The target was a flavin oxidoreductase from Bacillales: MVDDKSFRDVLGRWVTGVAVITTVWKDQVHGMTDNAVMSVSLKPPLILISIDEKASMLAKVRAANNFAVSILSSEQKALSQHFAGQRQSKETVDFDGFMGWPVIKNALAYIACKVHDARQAGDHVLFLGEVEHLWARSGRPLIFYQGRYHALQDMEDKK

The starting binder was a nanobody, numbered sequentially along its chain: QVKLEESGGGLVQAGGSLRLSCAASERISGPLAMAWFRQAPGAEREFVAVIMLLTGNTYYADSVKGRFTISRDNAKVTVYLQMNNLKREDTAVYFCAVSTKVTRSRDPNKYSYWGQGTQVTVSS

Computed backbone of the complex, before any changes:
């Protein structure tokens, strides 16, 4: 039987970027940190996000039928911790608009989606998002590995 | 910075219709809500309608409910105000306003960017 600690430890070897999922529900912007983002299809353009069934964001994405993905830059660790619930702050987060979708200001990239489909998968719901708009800038990503945040390092620097 | 361009104002007889347009410039600090306000001579700026760009949810001043419809173009950051059954008291300069936050506030101070306005004159 696979225990939760072993599952997390092994899966932590799979390095990811970090994103904040955003939507609007009851006239307020809501966000949640998520590193379970995957490219799915080019035609139609689809991505996948995974949301814990216990997360309050689940009902909000279902009701809104829309979401955005903000891929975070290396300078945005604190924002990631905020939307992961690791920091309790009453300070206003600086959201921006991207074609009407709420996004994290100054992020590395935006993906604006309409919900294409949703499927229960164990204790998570997988949302397929059909991509309506994309934007990116140059910059360095926020990295997640073995449960910790890291910065990208070029291999050539090791001479 | 967001720039707003209004169009569609003019002179119309009472009972008539007009459609106003407001286009926001694309790019970095985009709107999340767009609203119409109006200002008659000697009066304070009055809320007319607001739309949440993502959801399409709309809210109206009581004085225009059932006569005016705010709508959006899903393909771009553009909103419209369809004004039907116009009355003399609807005569005003109409302003498009943008918030970079999700808001349904009727307070003009909650809106970050404003157009120059378009005149609507309703004659008898």
């Amino acid at each position: 039987m696979v225990d939760d600690k072993s599952f997390r430890d092994v899966l932590g070897r799979w390095v990811t970027g970090v994103a904040v999922i955003t939507t609007v529900w009851k006239d307020q912007v809501h966000g949640m940190t998520d590193n379970a983002v995957m490219s799915v299809s080019l035609k139609p353009p689809l991505i996948l996000i995974s949301i814990d069934e216990k997360a309050s964001m689940l009902a909000k994405v279902r009701a809104a039928n829309n979401f955005a993905v903000s891929i975070l830059s290396s300078e945005q660790k604190a924002l990631s911790q905020h939307f992961a619930g690791q920091r309790q702050s009453k300070e206003t987060v600086d959201f921006d608009g991207f074609m009407g979708w709420p996004v994290i200001k100054n992020a590395l990239a935006y993906i604006a989606c309409k919900v294409h489909d949703a499927r229960q998968a164990g204790d998570h719901v997988l949302f397929l998002g059909e991509v309506e708009h994309l934007w990116a800038r140059s910059g360095r990503p926020l990295i997640f590995y073995q449960g910790r945040y890291h910065a990208l390092q070029d291999m050539e620097d090791k001479k | 910075q967001v720039k707003l361009e209004e169009s569609g104002g003019g002179l119309v007889q009472a009972g008539g219709s007009l459609r106003l347009s407001c286009a926001a410039s694309e790019r970095i600090s985009g709107p999340l809500a767009m609203a119409w306000f109006r200002q008659a001579p000697g009066a304070e700026r009055e809320f007319v309608a607001v739309i949440m760009l993502l959801t399409g949810n709309t809210y109206y001043a009581d004085s225009v409910k059932g006569r005016f419809t705010i709508s959006r173009d899903n393909a771009k950051v553009t909103v419209y105000l369809q004004m039907n059954n116009l009355k003399r008291e609807d005569t005003a300069v109409y302003f498009c306003a943008v918030s970079t936050k999700v808001t349904r506030s009727r307070d003009p101070n909650k809106y970050s960017y404003w157009g120059q306005g378009t005149q609507v004159t309703v004659s008898s």

All structures and outcomes described here were computed, not measured by experiment.

The first variant combined L54Y and Y59L in CDR2, and its predicted affinity was lower than that of the starting baseline. Leu54 had rested against the target's Thr23, Val24, Asn66, Trp101 and Pro102, while Tyr59 had hydrogen-bonded to target Asp27. Leucine cannot form that bond, but the variant could not be placed reliably, and neither mutation could be blamed alone.

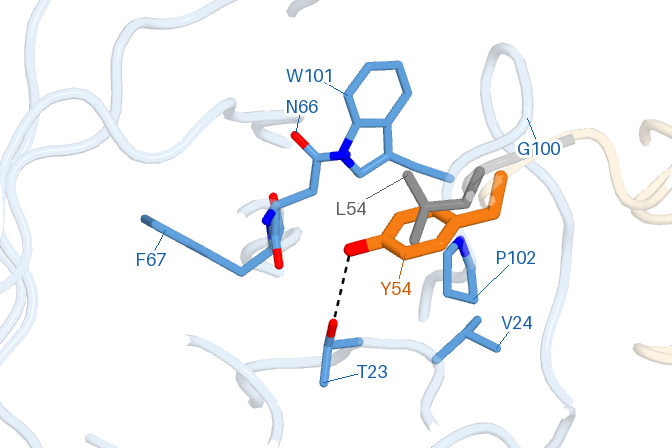
L54Y near target Val24, Asn66, Trp101 and Pro102, with the old side chain gray, the new one orange and target residues blue. Dashes in these pictures mark polar contacts in a single prediction; the text follows the consensus of the predictions, so the two can differ.

Carrying G30E in CDR1, the binder was predicted to attach far less firmly. Gly30 had formed a backbone-to-backbone hydrogen bond with target Gly97. The new pose was uncertain, but glutamate may have crowded this close approach or been repelled by the target's nearby Asp96.

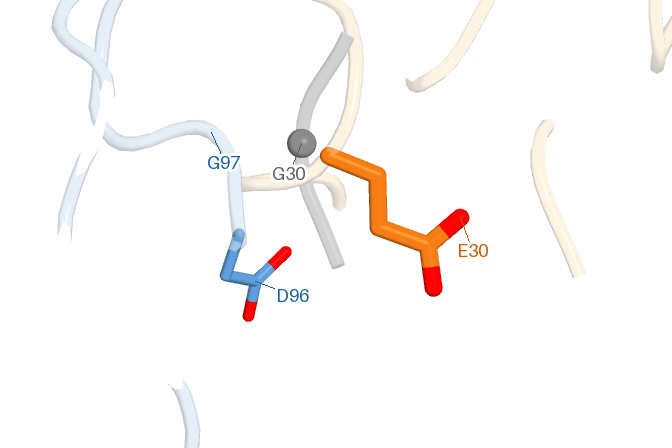
G30E beside target Asp96 and Gly97.

With G30F, modelled binding was greatly diminished, again without a trustworthy pose. Since an uncharged replacement also fared badly, the bond to target Gly97 probably benefited from glycine's small size or backbone freedom.

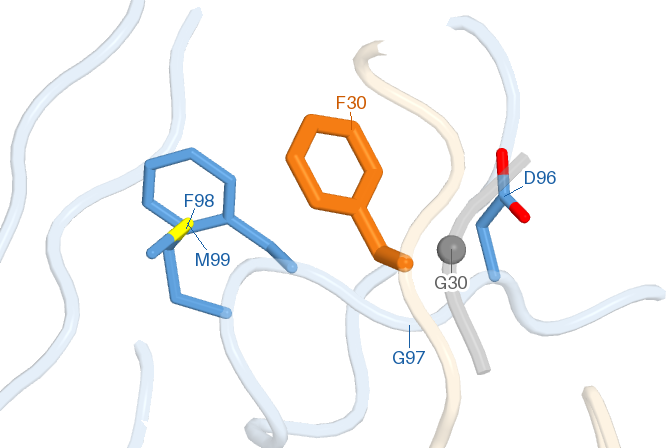
G30F beside target Asp96, Gly97, Phe98 and Met99.

M52I in CDR2 appeared highly beneficial to predicted binding and became the baseline. Met52 had only grazed target Asp27; isoleucine grazed both Asp27 and Val24, and the binder's Leu53 gained contact with target Gly100. Such small changes hardly explained the gain, though the stiffer, β-branched side chain may have steadied the loop.

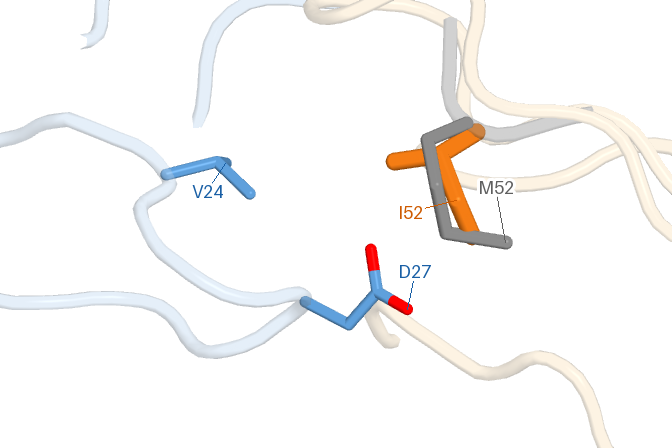
M52I near target Val24 and Asp27.

According to the prediction, the variant with L54R and T58A bound better than the baseline, and both mutations were kept. Arg54 retained leucine's contacts with target Val24, Asn66 and Trp101 and added Pro102, presumably using its long aliphatic stem. Position 58 had no consistent contact before or after. In CDR1, the binder's Arg27 gained packing and a backbone hydrogen bond with target Met99, plus a bond to the backbone of target Leu134. The credit could not be divided between the mutations.

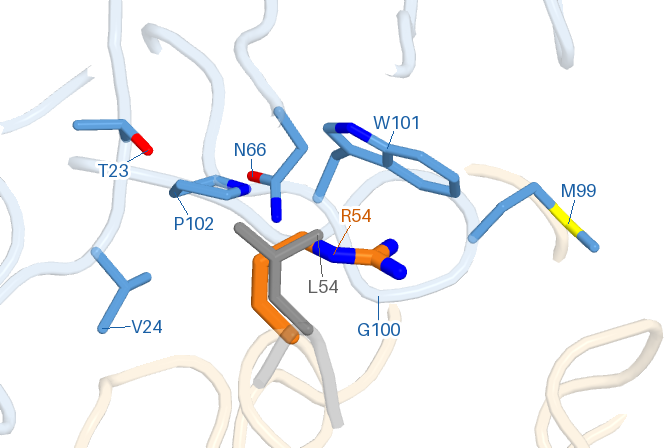
L54R near target Val24, Asn66, Trp101 and Pro102.

As a result of the reversion I52M, much predicted affinity was lost. Ile52 had by now settled against target Asp27, which methionine merely brushed. The binder's Arg27 lost its hydrogen bonds to target Met99 and Leu134, and its Ser29 lost a backbone bond to target Gly97. Isoleucine therefore seemed to support the fit well beyond its own contact.

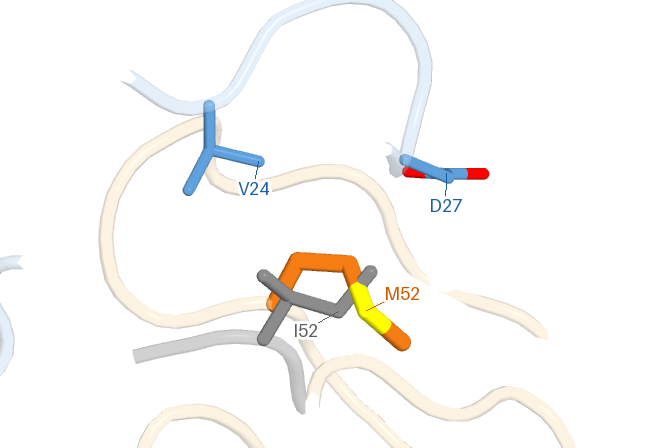
I52M near target Val24 and Asp27.

Once R104P was in CDR3, computed affinity was far lower. Arg104 had made only marginal contact with target Asp27, and the variant had no dependable pose. Proline removed a positive charge near that aspartate and restricted the backbone, either of which could have mattered.

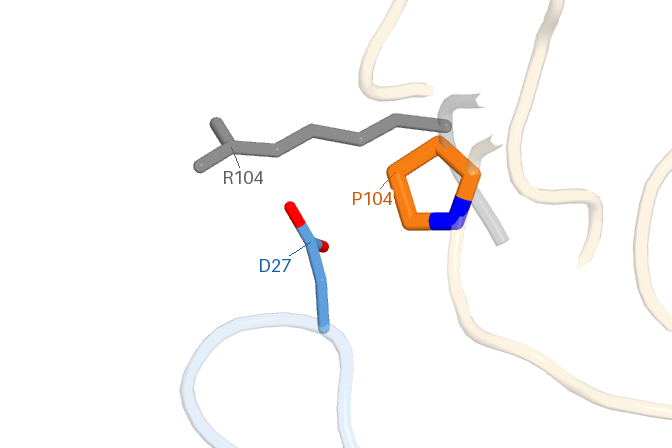
R104P near target Asp27.

Carrying I28M in CDR1, the binder was expected to attach less firmly. Ile28 had nestled against the target's aromatic Phe98, Tyr110 and Trp135, whereas methionine reached only Trp135. The neighboring binder residue Arg27 also lost its hold on target Met99 and Leu134. Hydrophobicity alone was apparently not enough for this patch.

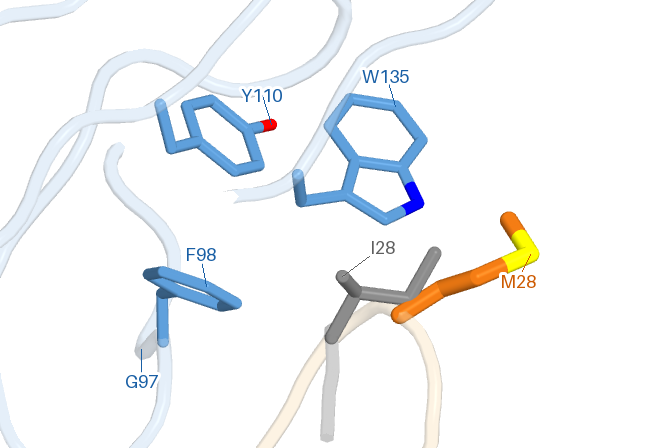
I28M beside target Phe98, Tyr110 and Trp135.

With I28F and L53M together, modelled binding was diminished. Phe28 kept none of isoleucine's aromatic contacts, and Met53 only skimmed target Gly100, where leucine had packed. The binder's Arg54 picked up Gly100, but its Arg27 again let go of target Met99 and Leu134. A poor fit at position 28 was plausible, although L53M may have contributed.

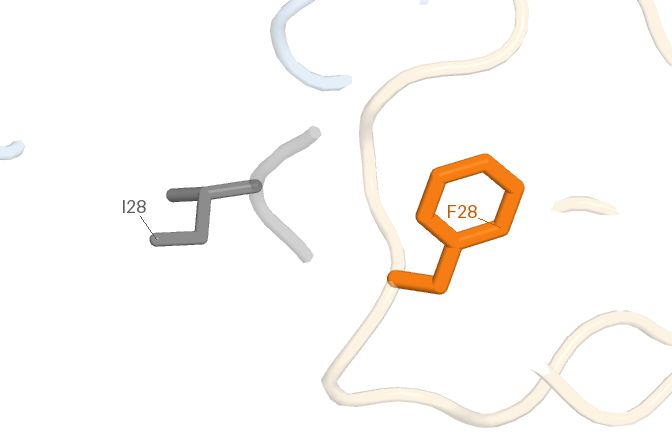
I28F, with the old binder laid onto the new pose and no target residue close enough to draw.

R54V appeared beneficial to predicted binding and joined the baseline. Valine kept arginine's contacts with target Val24, Asn66, Trp101 and Pro102 and added a backbone-to-backbone hydrogen bond with target Gly100, although the binder's Leu32 lost contact with target Asp96. This largely nonpolar patch evidently needed no positive charge, and a compact side chain may have let the backbones meet.

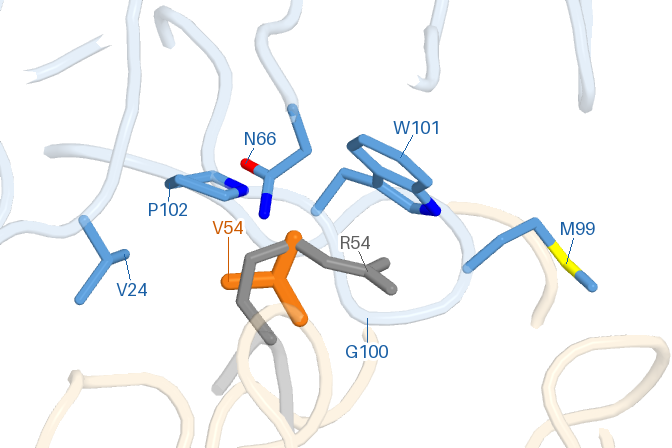
R54V near target Val24, Asn66, Gly100, Trp101 and Pro102.

According to the prediction, the P31S variant bound far worse than the baseline. Proline and serine both touched target Gly97 and Gly100 only lightly. The losses lay elsewhere in CDR1: Arg27 parted from target Met99, and Ser29 lost a hydrogen bond to target Asp96. Proline's rigid ring probably held the loop in shape for its neighbors.

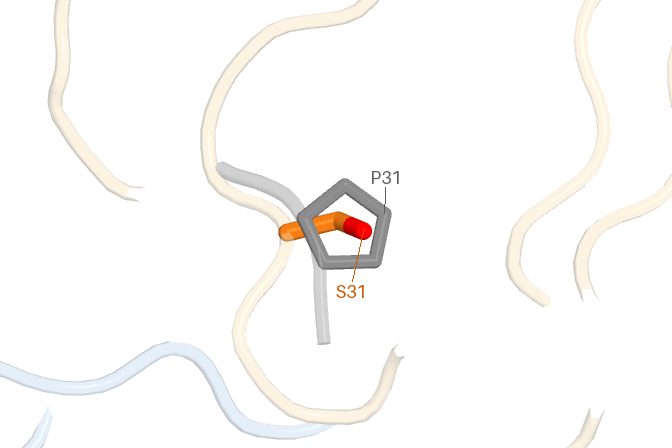
P31S, with no target residue close enough to draw.

As a result of S29E, predicted affinity was lost. Ser29 had hydrogen-bonded to target Asp96 and, through its backbone, to Gly97. Glutamate made neither bond, and the binder's Leu32 regaining Asp96 did not compensate. Replacing a small hydrogen-bond donor with a negative charge beside an aspartate was a likely cause.

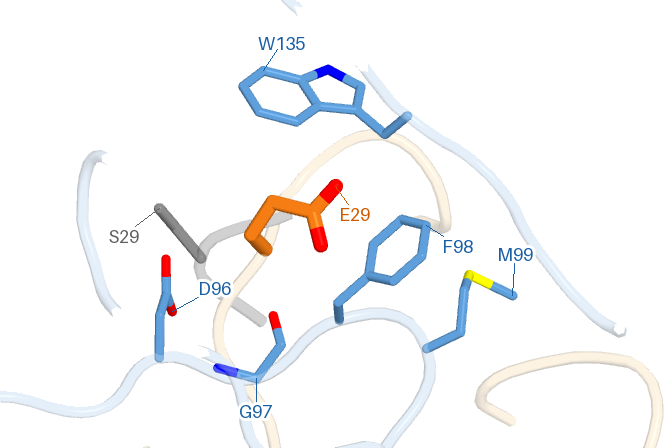
S29E beside target Asp96 and Gly97.

Once L32F and Y59A were in the sequence, computed affinity was far lower. Leu32 had lain against target Gly97, Gly100, Trp101 and Pro102; phenylalanine gained Asp96 but gave up Gly100 and Trp101. Ala59 lost tyrosine's hydrogen bond and packing with target Asp27. The binder also lost the links from Ser29 to Gly97, Val54 to Pro102 and Asn57 to Asp27. With both CDR1 and CDR2 disturbed, neither mutation could be singled out.

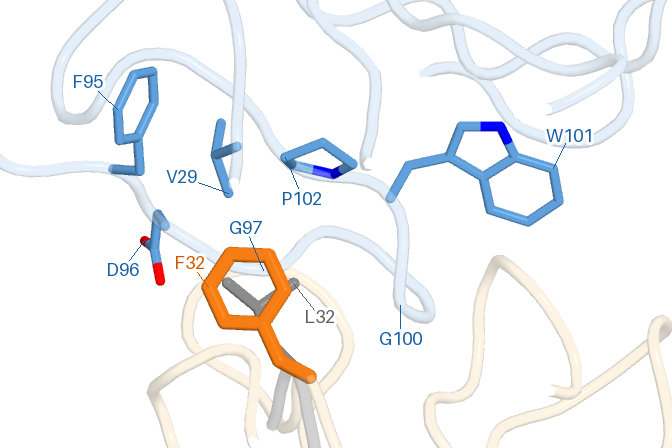
L32F near target Asp96, Gly97, Gly100, Trp101 and Pro102.

Carrying T100L in CDR3, the binder was predicted to attach about as firmly as the baseline, and the mutation was not kept. Thr100 had just brushed target Phe95, and leucine found no lasting contact. Extra hydrophobic surface presumably offered little with nothing to bury it against.

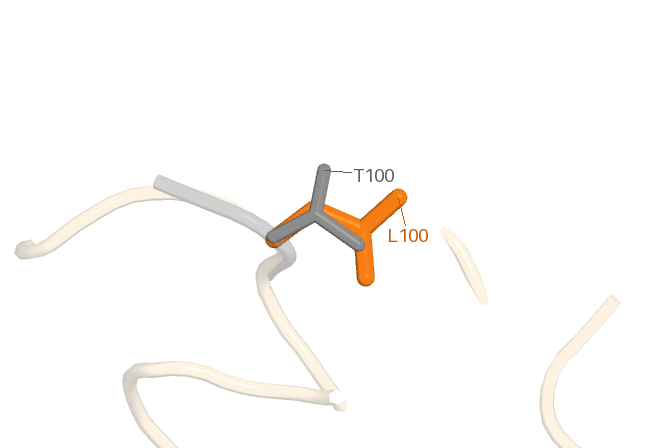
T100L, with no target residue close enough to draw.

With P31Y, modelled binding was diminished. Tyrosine, like proline, only grazed target Gly97 and Gly100. CDR1 rearranged its contacts: Arg27 gained target Phe98 and the Gly30 backbone bonded to target Asp96, but Ser29 lost its bond to Asp96 and Leu32 left target Gly100 and Trp101. This again suggested a shaping role for proline.

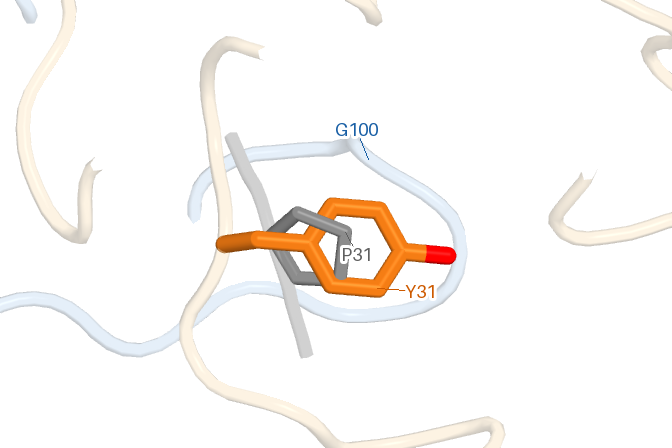
P31Y near target Gly100.

G30F paired with Y59K appeared detrimental to predicted binding. Phe30 leaned on target Gly97, but its backbone bonded to Asp96 in place of Gly97. The binder's Arg27 lost target Met99, and its Leu32 traded target Gly100 for Asp96. Lys59, despite its complementary charge, made no stable contact with target Asp27, tyrosine's former partner. Either mutation could have contributed, though G30F alone had already been unfavorable on the starting design.

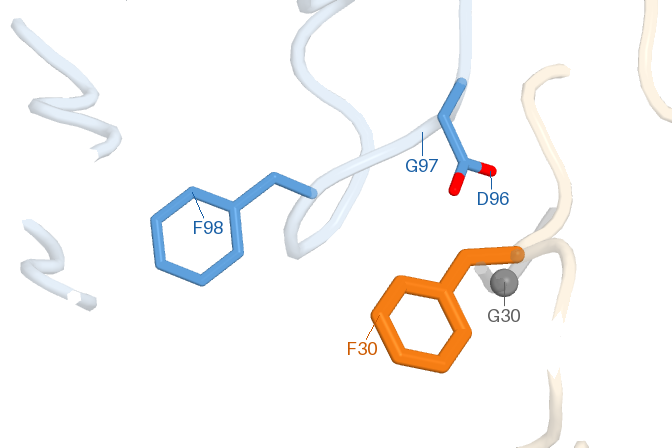
G30F beside target Asp96, Gly97 and Phe98.

According to the prediction, the variant with L32G and Y59G bound far worse than the baseline. Neither glycine held on to the target, so both leucine's nonpolar packing and tyrosine's bond to target Asp27 vanished. The backbone bonds from binder Arg27 and Ser29 to target Met99 and Gly97 went too. Lost surface and looser loops were both plausible causes.

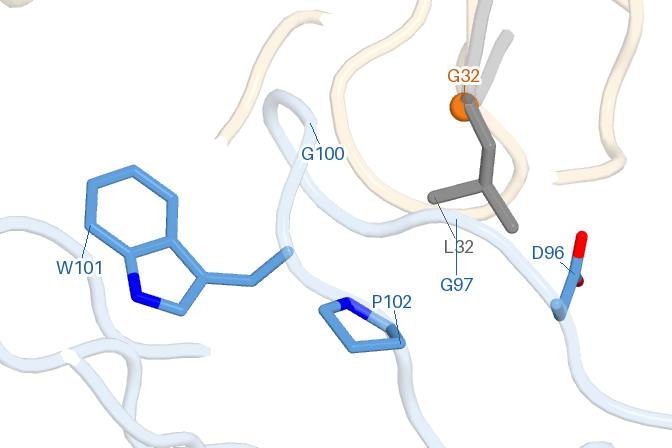
L32G near target Gly97, Gly100, Trp101 and Pro102.

The best design overall carried M52I, L54V and T58A relative to the start. It had a confidently modelled interface and was predicted to bind far better than the starting nanobody: QVKLEESGGGLVQAGGSLRLSCAASERISGPLAMAWFRQAPGAEREFVAVIILVTGNAYYADSVKGRFTISRDNAKVTVYLQMNNLKREDTAVYFCAVSTKVTRSRDPNKYSYWGQGTQVTVSS

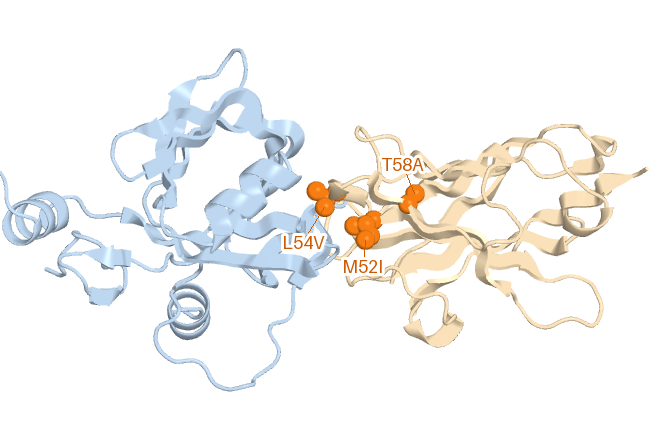
The final complex, with the target pale blue, the binder pale orange and side chains that differ from the start as orange spheres.

The predictions favored a binder whose backbone paired with the target's stretch from Asp96 to Pro102: Arg27 with Met99, Ser29 and Gly30 with Gly97, and Val54 with Gly100. In CDR1, they favored branched Ile28 against the target's aromatic patch, a small hydrogen-bond donor at 29, glycine at 30, rigid proline at 31 and aliphatic leucine at 32. In CDR2, they favored compact, β-branched residues, with isoleucine at 52 and valine at 54, the latter against target Val24, Asn66, Trp101 and Pro102.

Target Asp27 was the other focus, taking hydrogen bonds from the binder's Asn57 and Tyr59 and a salt bridge from its Arg104 in the final model. Every variant lacking Tyr59 fared worse, though each also carried a second mutation. The predictions argued against glutamate near target Asp96, aromatic bulk at binder positions 28 and 30 to 32, methionine at 28 or 52, and proline at 104. They also counseled against judging a residue by its contacts alone, since replacing Ile52 or Pro31 cost hydrogen bonds elsewhere in the interface.